User: The target is a DUF6894 domain-containing protein from Methylobacterium: MPRYFFHTRIGADTITDPTGTELRDADHAWDVARDTAQAAMQAETASRLLGAVLVVTDAEGEVVLEFPFAEAVTLAPDSDETVH

The starting nanobody is: QLQLVESGGGLVQPGGSLRLSCEASGFIQSIKVKYWYRQAPGKQRELVAFILIGGLPLYADSVKGRFTISRDNAKNTVYLQMNSLRPEDTAIYYCVTTAIERGGIVKYWGKGTPVTVSS

Folding the sequences together gives this model.
Amino acid sequence: MPRYFFHTRIGADTITDPTGTELRDADHAWDVARDTAQAAMQAETASRLLGAVLVVTDAEGEVVLEFPFAEAVTLAPDSDETVH
Amino acid sequence: QLQLVESGGGLVQPGGSLRLSCEASGFIQSIKVKYWYRQAPGKQRELVAFILIGGLPLYADSVKGRFTISRDNAKNTVYLQMNSLRPEDTAIYYCVTTAIERGGIVKYWGKGTPVTVSS
Repeated sequence: MPRYFFHTRIGADTITDPTGTELRDADHAWDVARDTAQAAMQAETASRLLGAVLVVTDAEGEVVLEFPFAEAVTLAPDSDETVH
Repeated sequence: QLQLVESGGGLVQPGGSLRLSCEASGFIQSIKVKYWYRQAPGKQRELVAFILIGGLPLYADSVKGRFTISRDNAKNTVYLQMNSLRPEDTAIYYCVTTAIERGGIVKYWGKGTPVTVSS
């Protein structure tokens, strides 16, 4: 399974994911990024993430997607993303 | 398919410390976000801390500076180090994860581990 790295960019700093996660494909990585951002933005600490971006790379360092945490508030239709 | 087992709760005096553990088993590769929640008697469940898939920790203001969330990926375990405990920290503490499965996004809750802070 491909490995994806979930970095967090806050201002000029990037907090890197040193380990990565084996996921099925890039669509799976997108689902994980969305879920992570949604959970983070529902927490009491959400205000600290308003300007932060989840940056996902593959093992070669190529950016697969970027997900601004602030957009998790506007992308709330969980039922549209559920496979069942 | 995914099981979460908390441990480390107990009775402790104010100012004391406890370390909670949550070990995940089963299909652990589906776990993307790990949380600690707590629920005090007669109150609603509240978020305590979480740790993002990339390792960034975040805390509720009520515990910031006193609690530390960490993880050991080799053991599939997340920890909550609780220092300077106060009576208001008395609650059942739950390990929670969000997983992505064939049926969509699923939250898994542990059974909880009780923490009592009392003189």

How does it sit on the target?

Expert: Mostly through CDR2. Numbering each chain sequentially, binder Phe50 rests on target Ala40 and Ala43, Leu52 on target Phe69, Ile53 on target Phe6 and Thr21, Leu56 on target Thr8 and Ile15, and Leu58 on target Leu49. In CDR1, Lys32 meets target Val32, and Val33 meets target Thr36 and Ala39. All structures and binding effects here are computed, not measured.

User: Does mutating binder leucine 56 to glutamate tighten the hold?

Expert: Seemingly not; the predicted grip loosens. Leucine covers target strand residues Thr8 and Ile15, whereas the variant cannot be placed reliably. A charge probably suits that patch poorly.

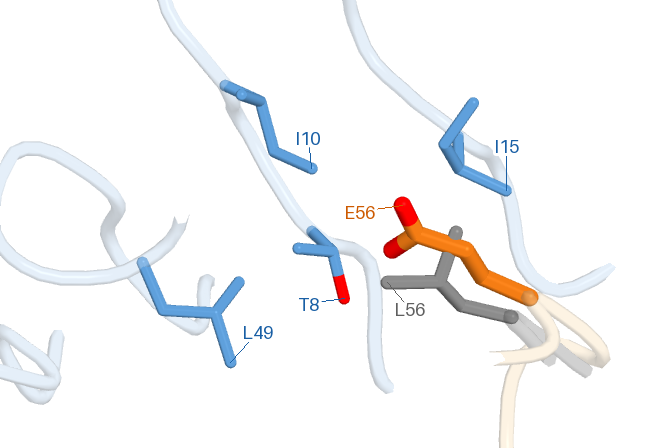
Leucine 56 to glutamate near target Thr8, Ile10, Ile15 and Leu49, with the old side chain gray, the new orange and the target blue. Here and below, any dashes link polar atoms that lie close in one sampled model; the discussion ignores those that don't recur across predictions.

User: Does glycine 104 to proline make a weaker binder?

Expert: Not weaker, just about equivalent in the prediction. Neither residue makes lasting target contact from this CDR3 position, and the start remains the running best.

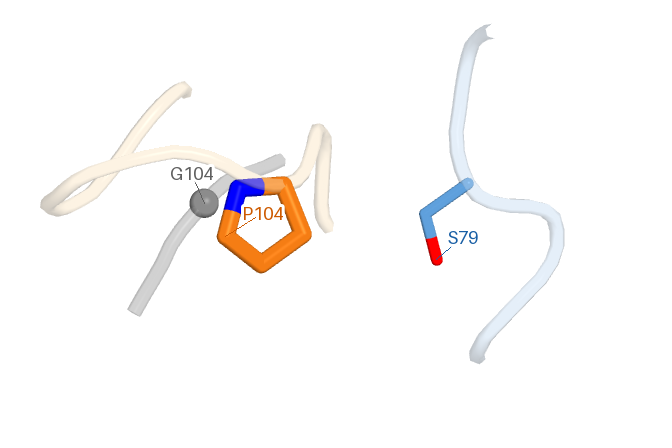
Glycine 104 to proline near target Ser79, with the old binder laid onto the new pose.

User: After glycine 54 to proline and leucine 58 to glutamate, how well does it bind?

Expert: Less well, the prediction suggests. Gly54 skims target Phe6 and a neighbouring loop, and Leu58 leans on target Leu49. The variant has no dependable pose, and neither mutation can be blamed alone.

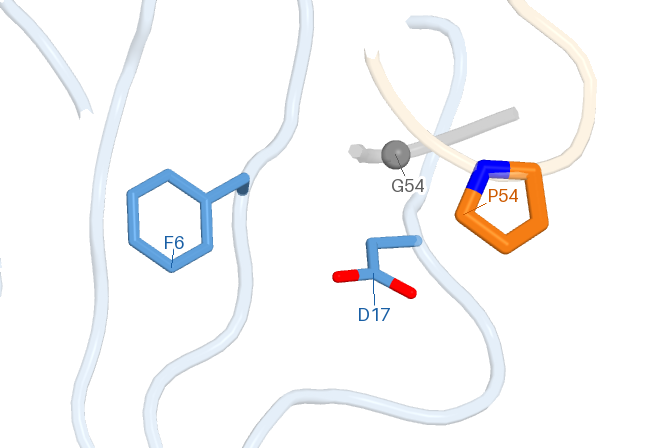
Glycine 54 to proline near target Phe6 and Asp17, with the variant laid onto the earlier pose.

User: What do lysine 32 to leucine and isoleucine 100 to arginine do to affinity?

Expert: They raise predicted affinity greatly, and this becomes the running best. Binder position 32 shifts from target Val32 to Asp35. In CDR3, where Ile100 has no stable contact, Arg100 forms a salt bridge with target Asp35, despite the target's positive Arg34 nearby. Binder Ile105 also settles against that aspartate. This trial cannot divide the credit.

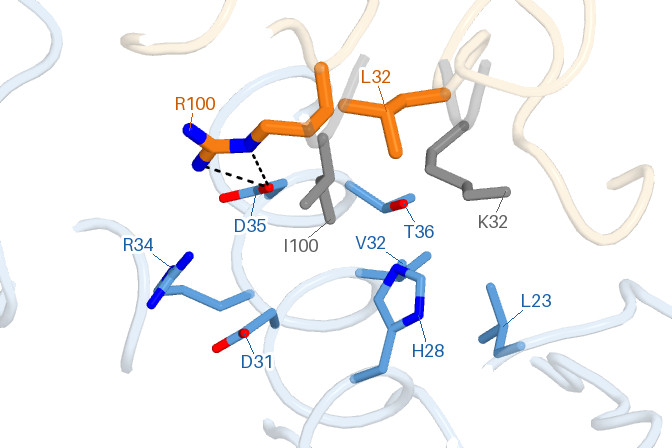
Lysine 32 to leucine and isoleucine 100 to arginine near target Val32, Arg34 and Asp35.

User: From there, do leucine 32 to asparagine and arginine 100 to phenylalanine tighten the hold?

Expert: Seemingly not; the modelled grip loosens sharply. Asn32 loses leucine's contact with target Asp35, and Phe100 touches that aspartate but cannot form the salt bridge. A new contact between binder Ile105 and target Gln38 apparently does not compensate.

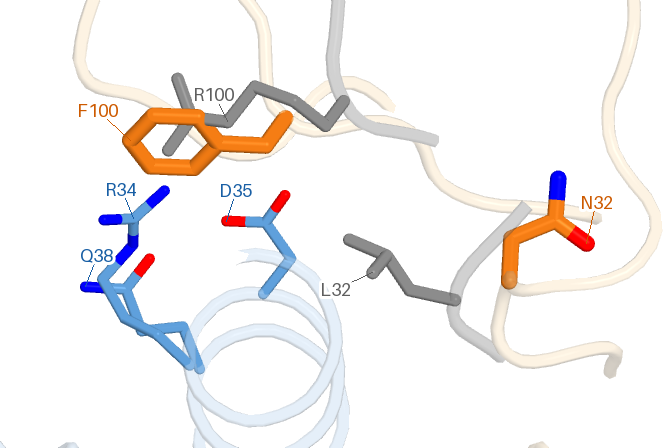
Leucine 32 to asparagine and arginine 100 to phenylalanine near target Arg34, Asp35 and Gln38, with the old binder laid onto the new pose.

User: Does isoleucine 53 to tyrosine weaken the binder?

Expert: Yes, it is predicted to be weaker. In the running best, isoleucine fits against target Phe6, Thr21 and Thr36. Tyrosine keeps only Thr21, and binder Leu52 also loses target Thr36, suggesting the ring is too bulky.

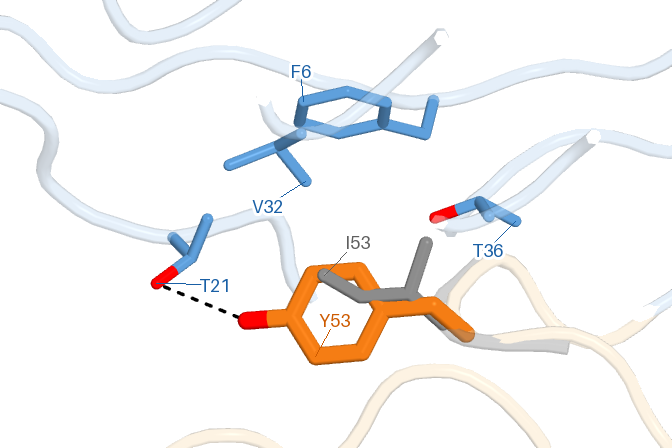
Isoleucine 53 to tyrosine near target Phe6, Thr21 and Thr36.

User: After isoleucine 53 to leucine, how well does it bind?

Expert: About as well as before, by prediction. Leucine retains only target Phe6, and binder Phe50 loses target Ala40. The contacts do not explain this tolerance, though leucine's similar size and greasiness may.

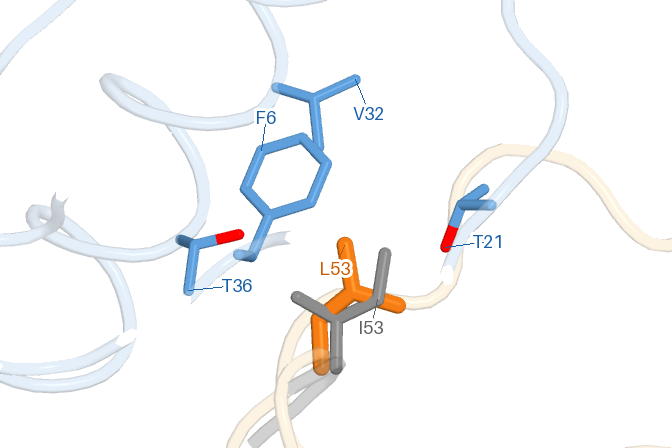
Isoleucine 53 to leucine near target Phe6, Thr21 and Thr36.

User: What do leucine 52 to alanine and tyrosine 59 to arginine do to affinity?

Expert: They leave computed affinity about level, so neither is kept. Leu52 lies against target Thr36 and Phe69, while alanine merely grazes Thr36. Binder position 59 keeps its hydrogen bond to target Arg48, presumably because that bond uses the backbone.

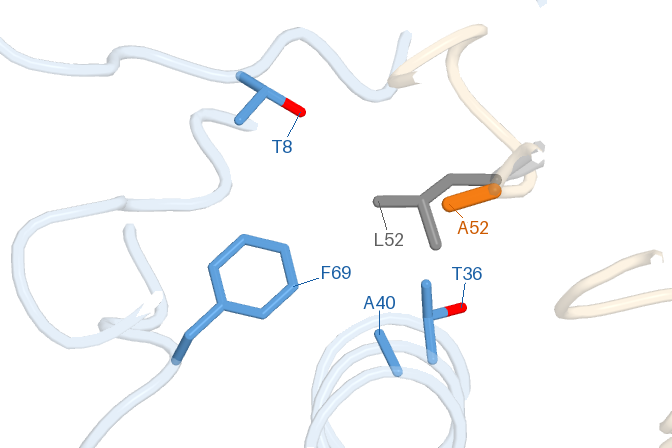
Leucine 52 to alanine near target Thr36 and Phe69.

User: Does isoleucine 53 to leucine with arginine 100 to leucine hold on more tightly?

Expert: Seemingly not; the predicted grip is far looser. Leu53 only brushes isoleucine's partners, and Leu100 touches target Asp35 without pairing with its charge. Since Leu53 alone is tolerated, losing arginine is the likelier cause.

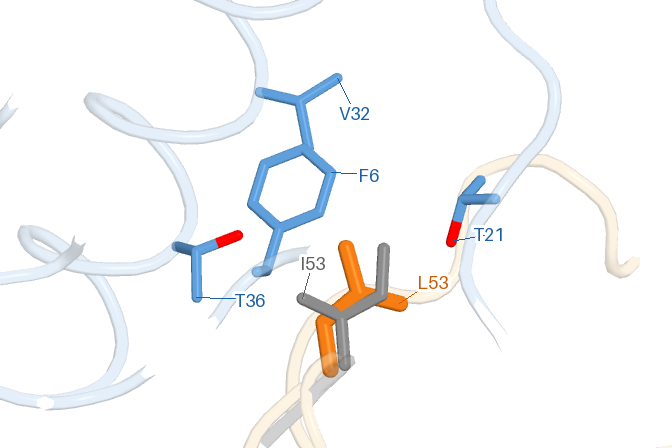
Isoleucine 53 to leucine near target Phe6, Thr21, Val32 and Thr36.

User: Does arginine 100 to leucine alone make a weaker binder?

Expert: Yes, a much weaker one in the prediction. The salt bridge to target Asp35 disappears, and leucine finds no consistent partner. This isolates Arg100 as important, probably through charge pairing.

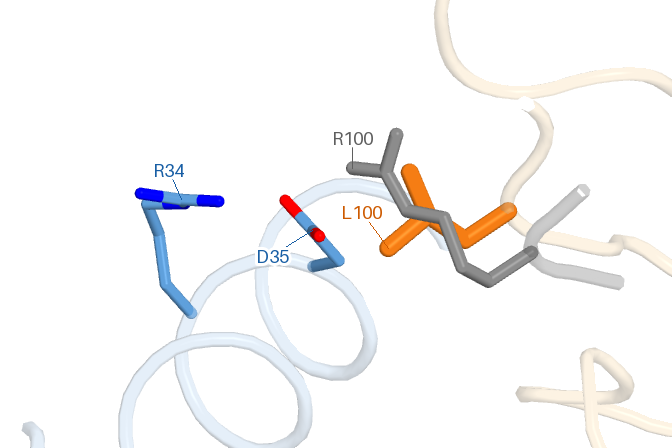
Arginine 100 to leucine near target Arg34 and Asp35.

User: After leucine 32 to histidine, how well does it bind?

Expert: It is expected to bind about as well. Histidine keeps target Asp35 and adds Thr36. Binder Arg100 gains a hydrogen bond to target Gln38, and binder Ile105 reaches target Ala39, yet the extra contacts bring no clear benefit.

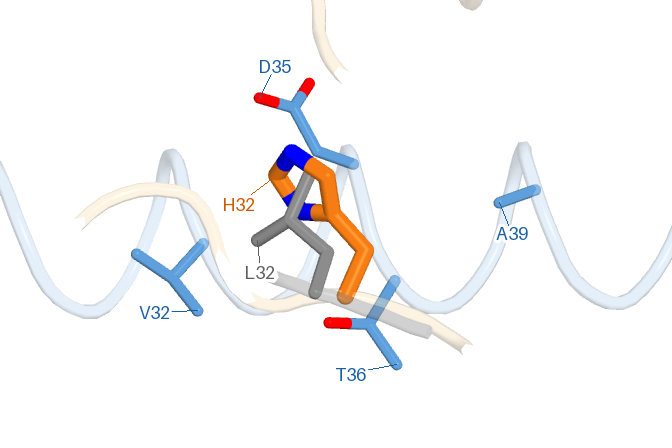
Leucine 32 to histidine near target Asp35, Thr36 and Ala39.

User: What does leucine 32 to arginine do to affinity?

Expert: It leaves predicted affinity essentially alone, so Leu32 stays. Arginine keeps the contact with target Asp35, adds a salt bridge to it and touches target Val32. Perhaps binder Arg100 already satisfies that charge.

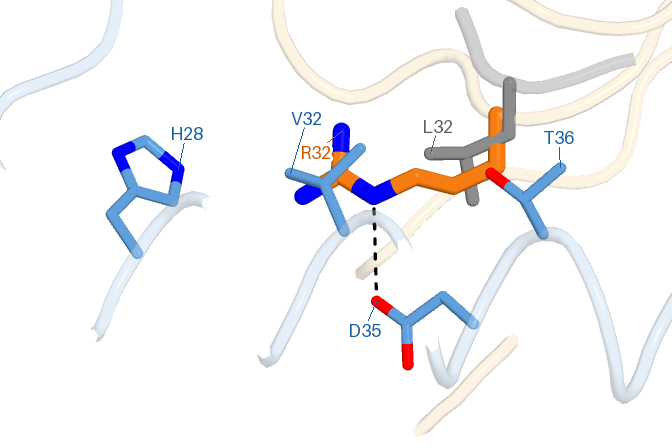
Leucine 32 to arginine near target Val32 and Asp35.

User: Does phenylalanine 50 to tryptophan tighten the hold?

Expert: Seemingly not; the computed grip loosens. Phenylalanine here sits against target Ala40 and Thr45. Tryptophan meets target Ala40, Ala43 and Leu49 and hydrogen-bonds to Thr45. These contacts do not explain the loss, though the larger ring may fit awkwardly.

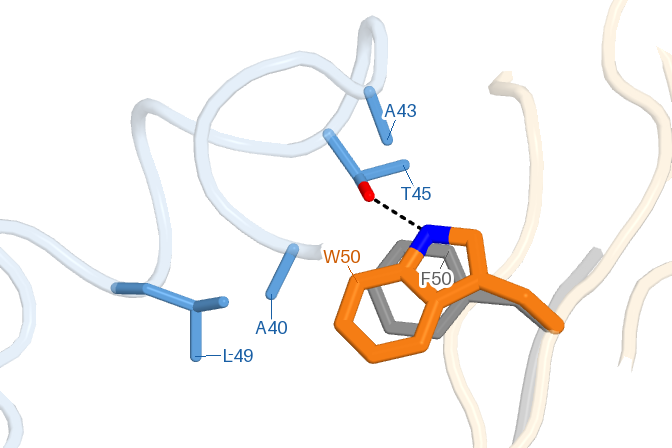
Phenylalanine 50 to tryptophan near target Ala40, Ala43, Thr45 and Leu49.

User: Is the binder weaker with valine 33 to threonine?

Expert: Yes, weaker as modelled. Valine presses against Ala39 on a target helix, while threonine only skims it and target Thr36. The shapes are similar, so this spot probably prefers a methyl to a hydroxyl.

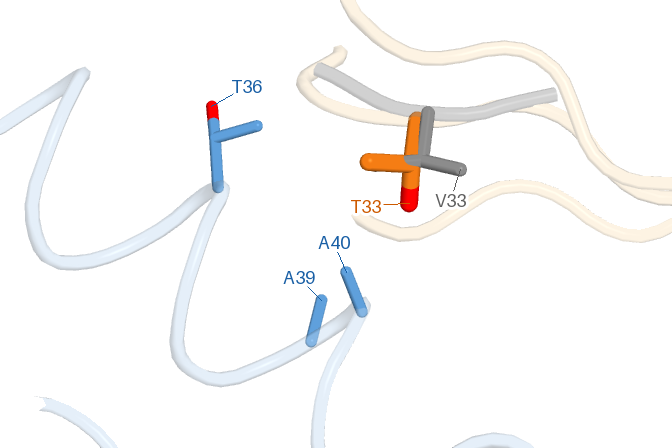
Valine 33 to threonine near target Thr36, Ala39 and Ala40.

User: After leucine 58 to asparagine, how well does it bind?

Expert: Better than before, by prediction, making this the running best. Leucine's nonpolar contact with target Leu49 gives way to hydrogen bonds with the backbone and side chain of target Thr45. Binder Phe50 now covers Leu49, and binder Leu47 meets Thr45. The small neutral amide seems well matched to this target loop.

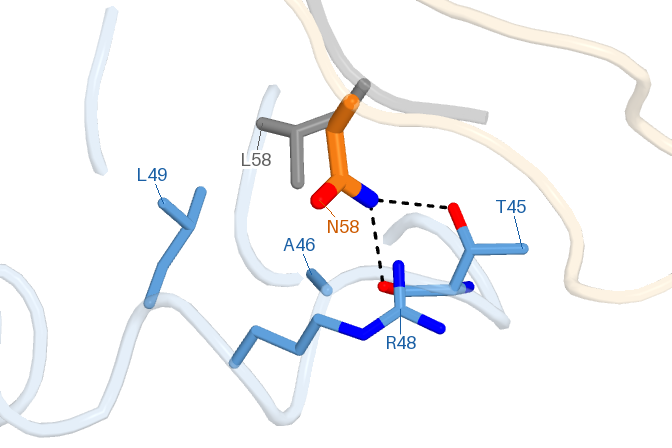
Leucine 58 to asparagine near target Thr45, Arg48 and Leu49.

User: What does serine 30 to isoleucine do to affinity?

Expert: It raises predicted affinity and is carried forward. In CDR1, serine hardly reaches target Leu23, His28 and Val32, whereas isoleucine nestles against Leu23 and Val32, probably burying more hydrophobic surface. Binder Asn73 gains a hydrogen bond to target Thr19, while binder Tyr35 loses one to the backbone of target Ala39.

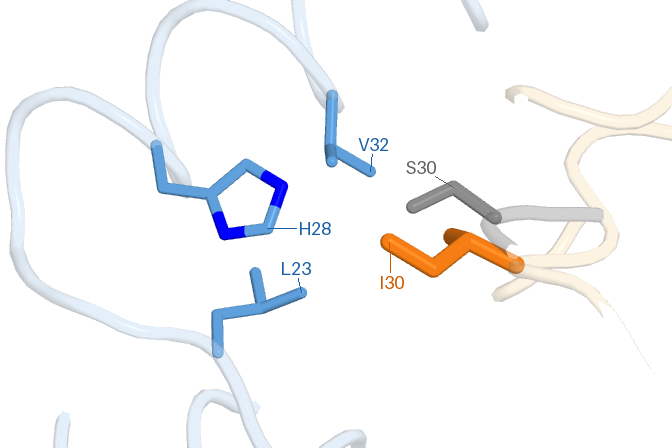
Serine 30 to isoleucine near target Leu23, His28 and Val32.

User: Do tyrosine 35 to glutamine and threonine 98 to proline tighten the hold?

Expert: Seemingly not; the predicted grip loosens. Both original residues graze target Ala39; glutamine still does, and proline sits more snugly against it. Among other shifts, binder Arg100 loses a salt bridge it has in the running best with target Asp31, and binder Leu52 loses target Thr36. Those losses may matter, but neither mutation is isolated.

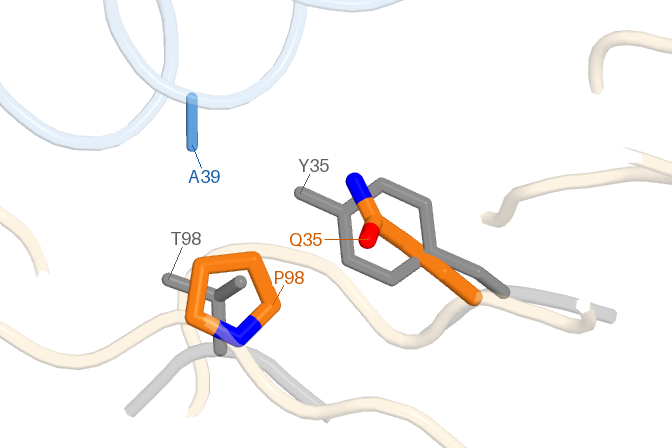
Tyrosine 35 to glutamine and threonine 98 to proline near target Ala39.

User: Which design ranks best overall?

Expert: The one combining serine 30 to isoleucine, lysine 32 to leucine, leucine 58 to asparagine and isoleucine 100 to arginine. It is predicted to bind far better than the start, with a confidently modelled interface.

Its sequence is: QLQLVESGGGLVQPGGSLRLSCEASGFIQIILVKYWYRQAPGKQRELVAFILIGGLPNYADSVKGRFTISRDNAKNTVYLQMNSLRPEDTAIYYCVTTARERGGIVKYWGKGTPVTVSS

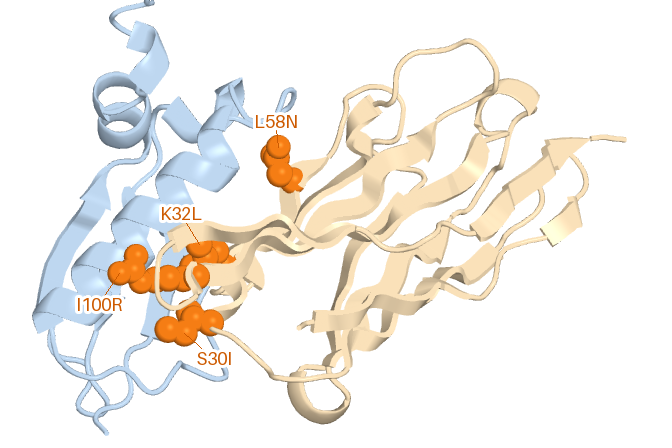
The final complex, with the target pale blue, the binder pale orange and side chains that differ from the start as orange spheres.

User: What does this target want from a binder?

Expert: The predictions most strongly favor arginine at binder position 100, paired with target Asp31 and Asp35. They also favor hydrophobic isoleucine at 30 against target Leu23 and Val32, and asparagine at 58, hydrogen-bonding to target Thr45 and Arg48. Elsewhere they prefer well-sized nonpolar side chains on the binder: valine at 33, phenylalanine at 50, isoleucine or leucine at 53, and leucine at 56. Binder position 32 is more forgiving, accepting leucine, histidine or arginine.

They disfavor a hydrophobic replacement for Arg100, glutamate at 56, threonine at 33, and the bulkier tryptophan at 50 or tyrosine at 53. Extra contacts alone do not ensure better predicted binding.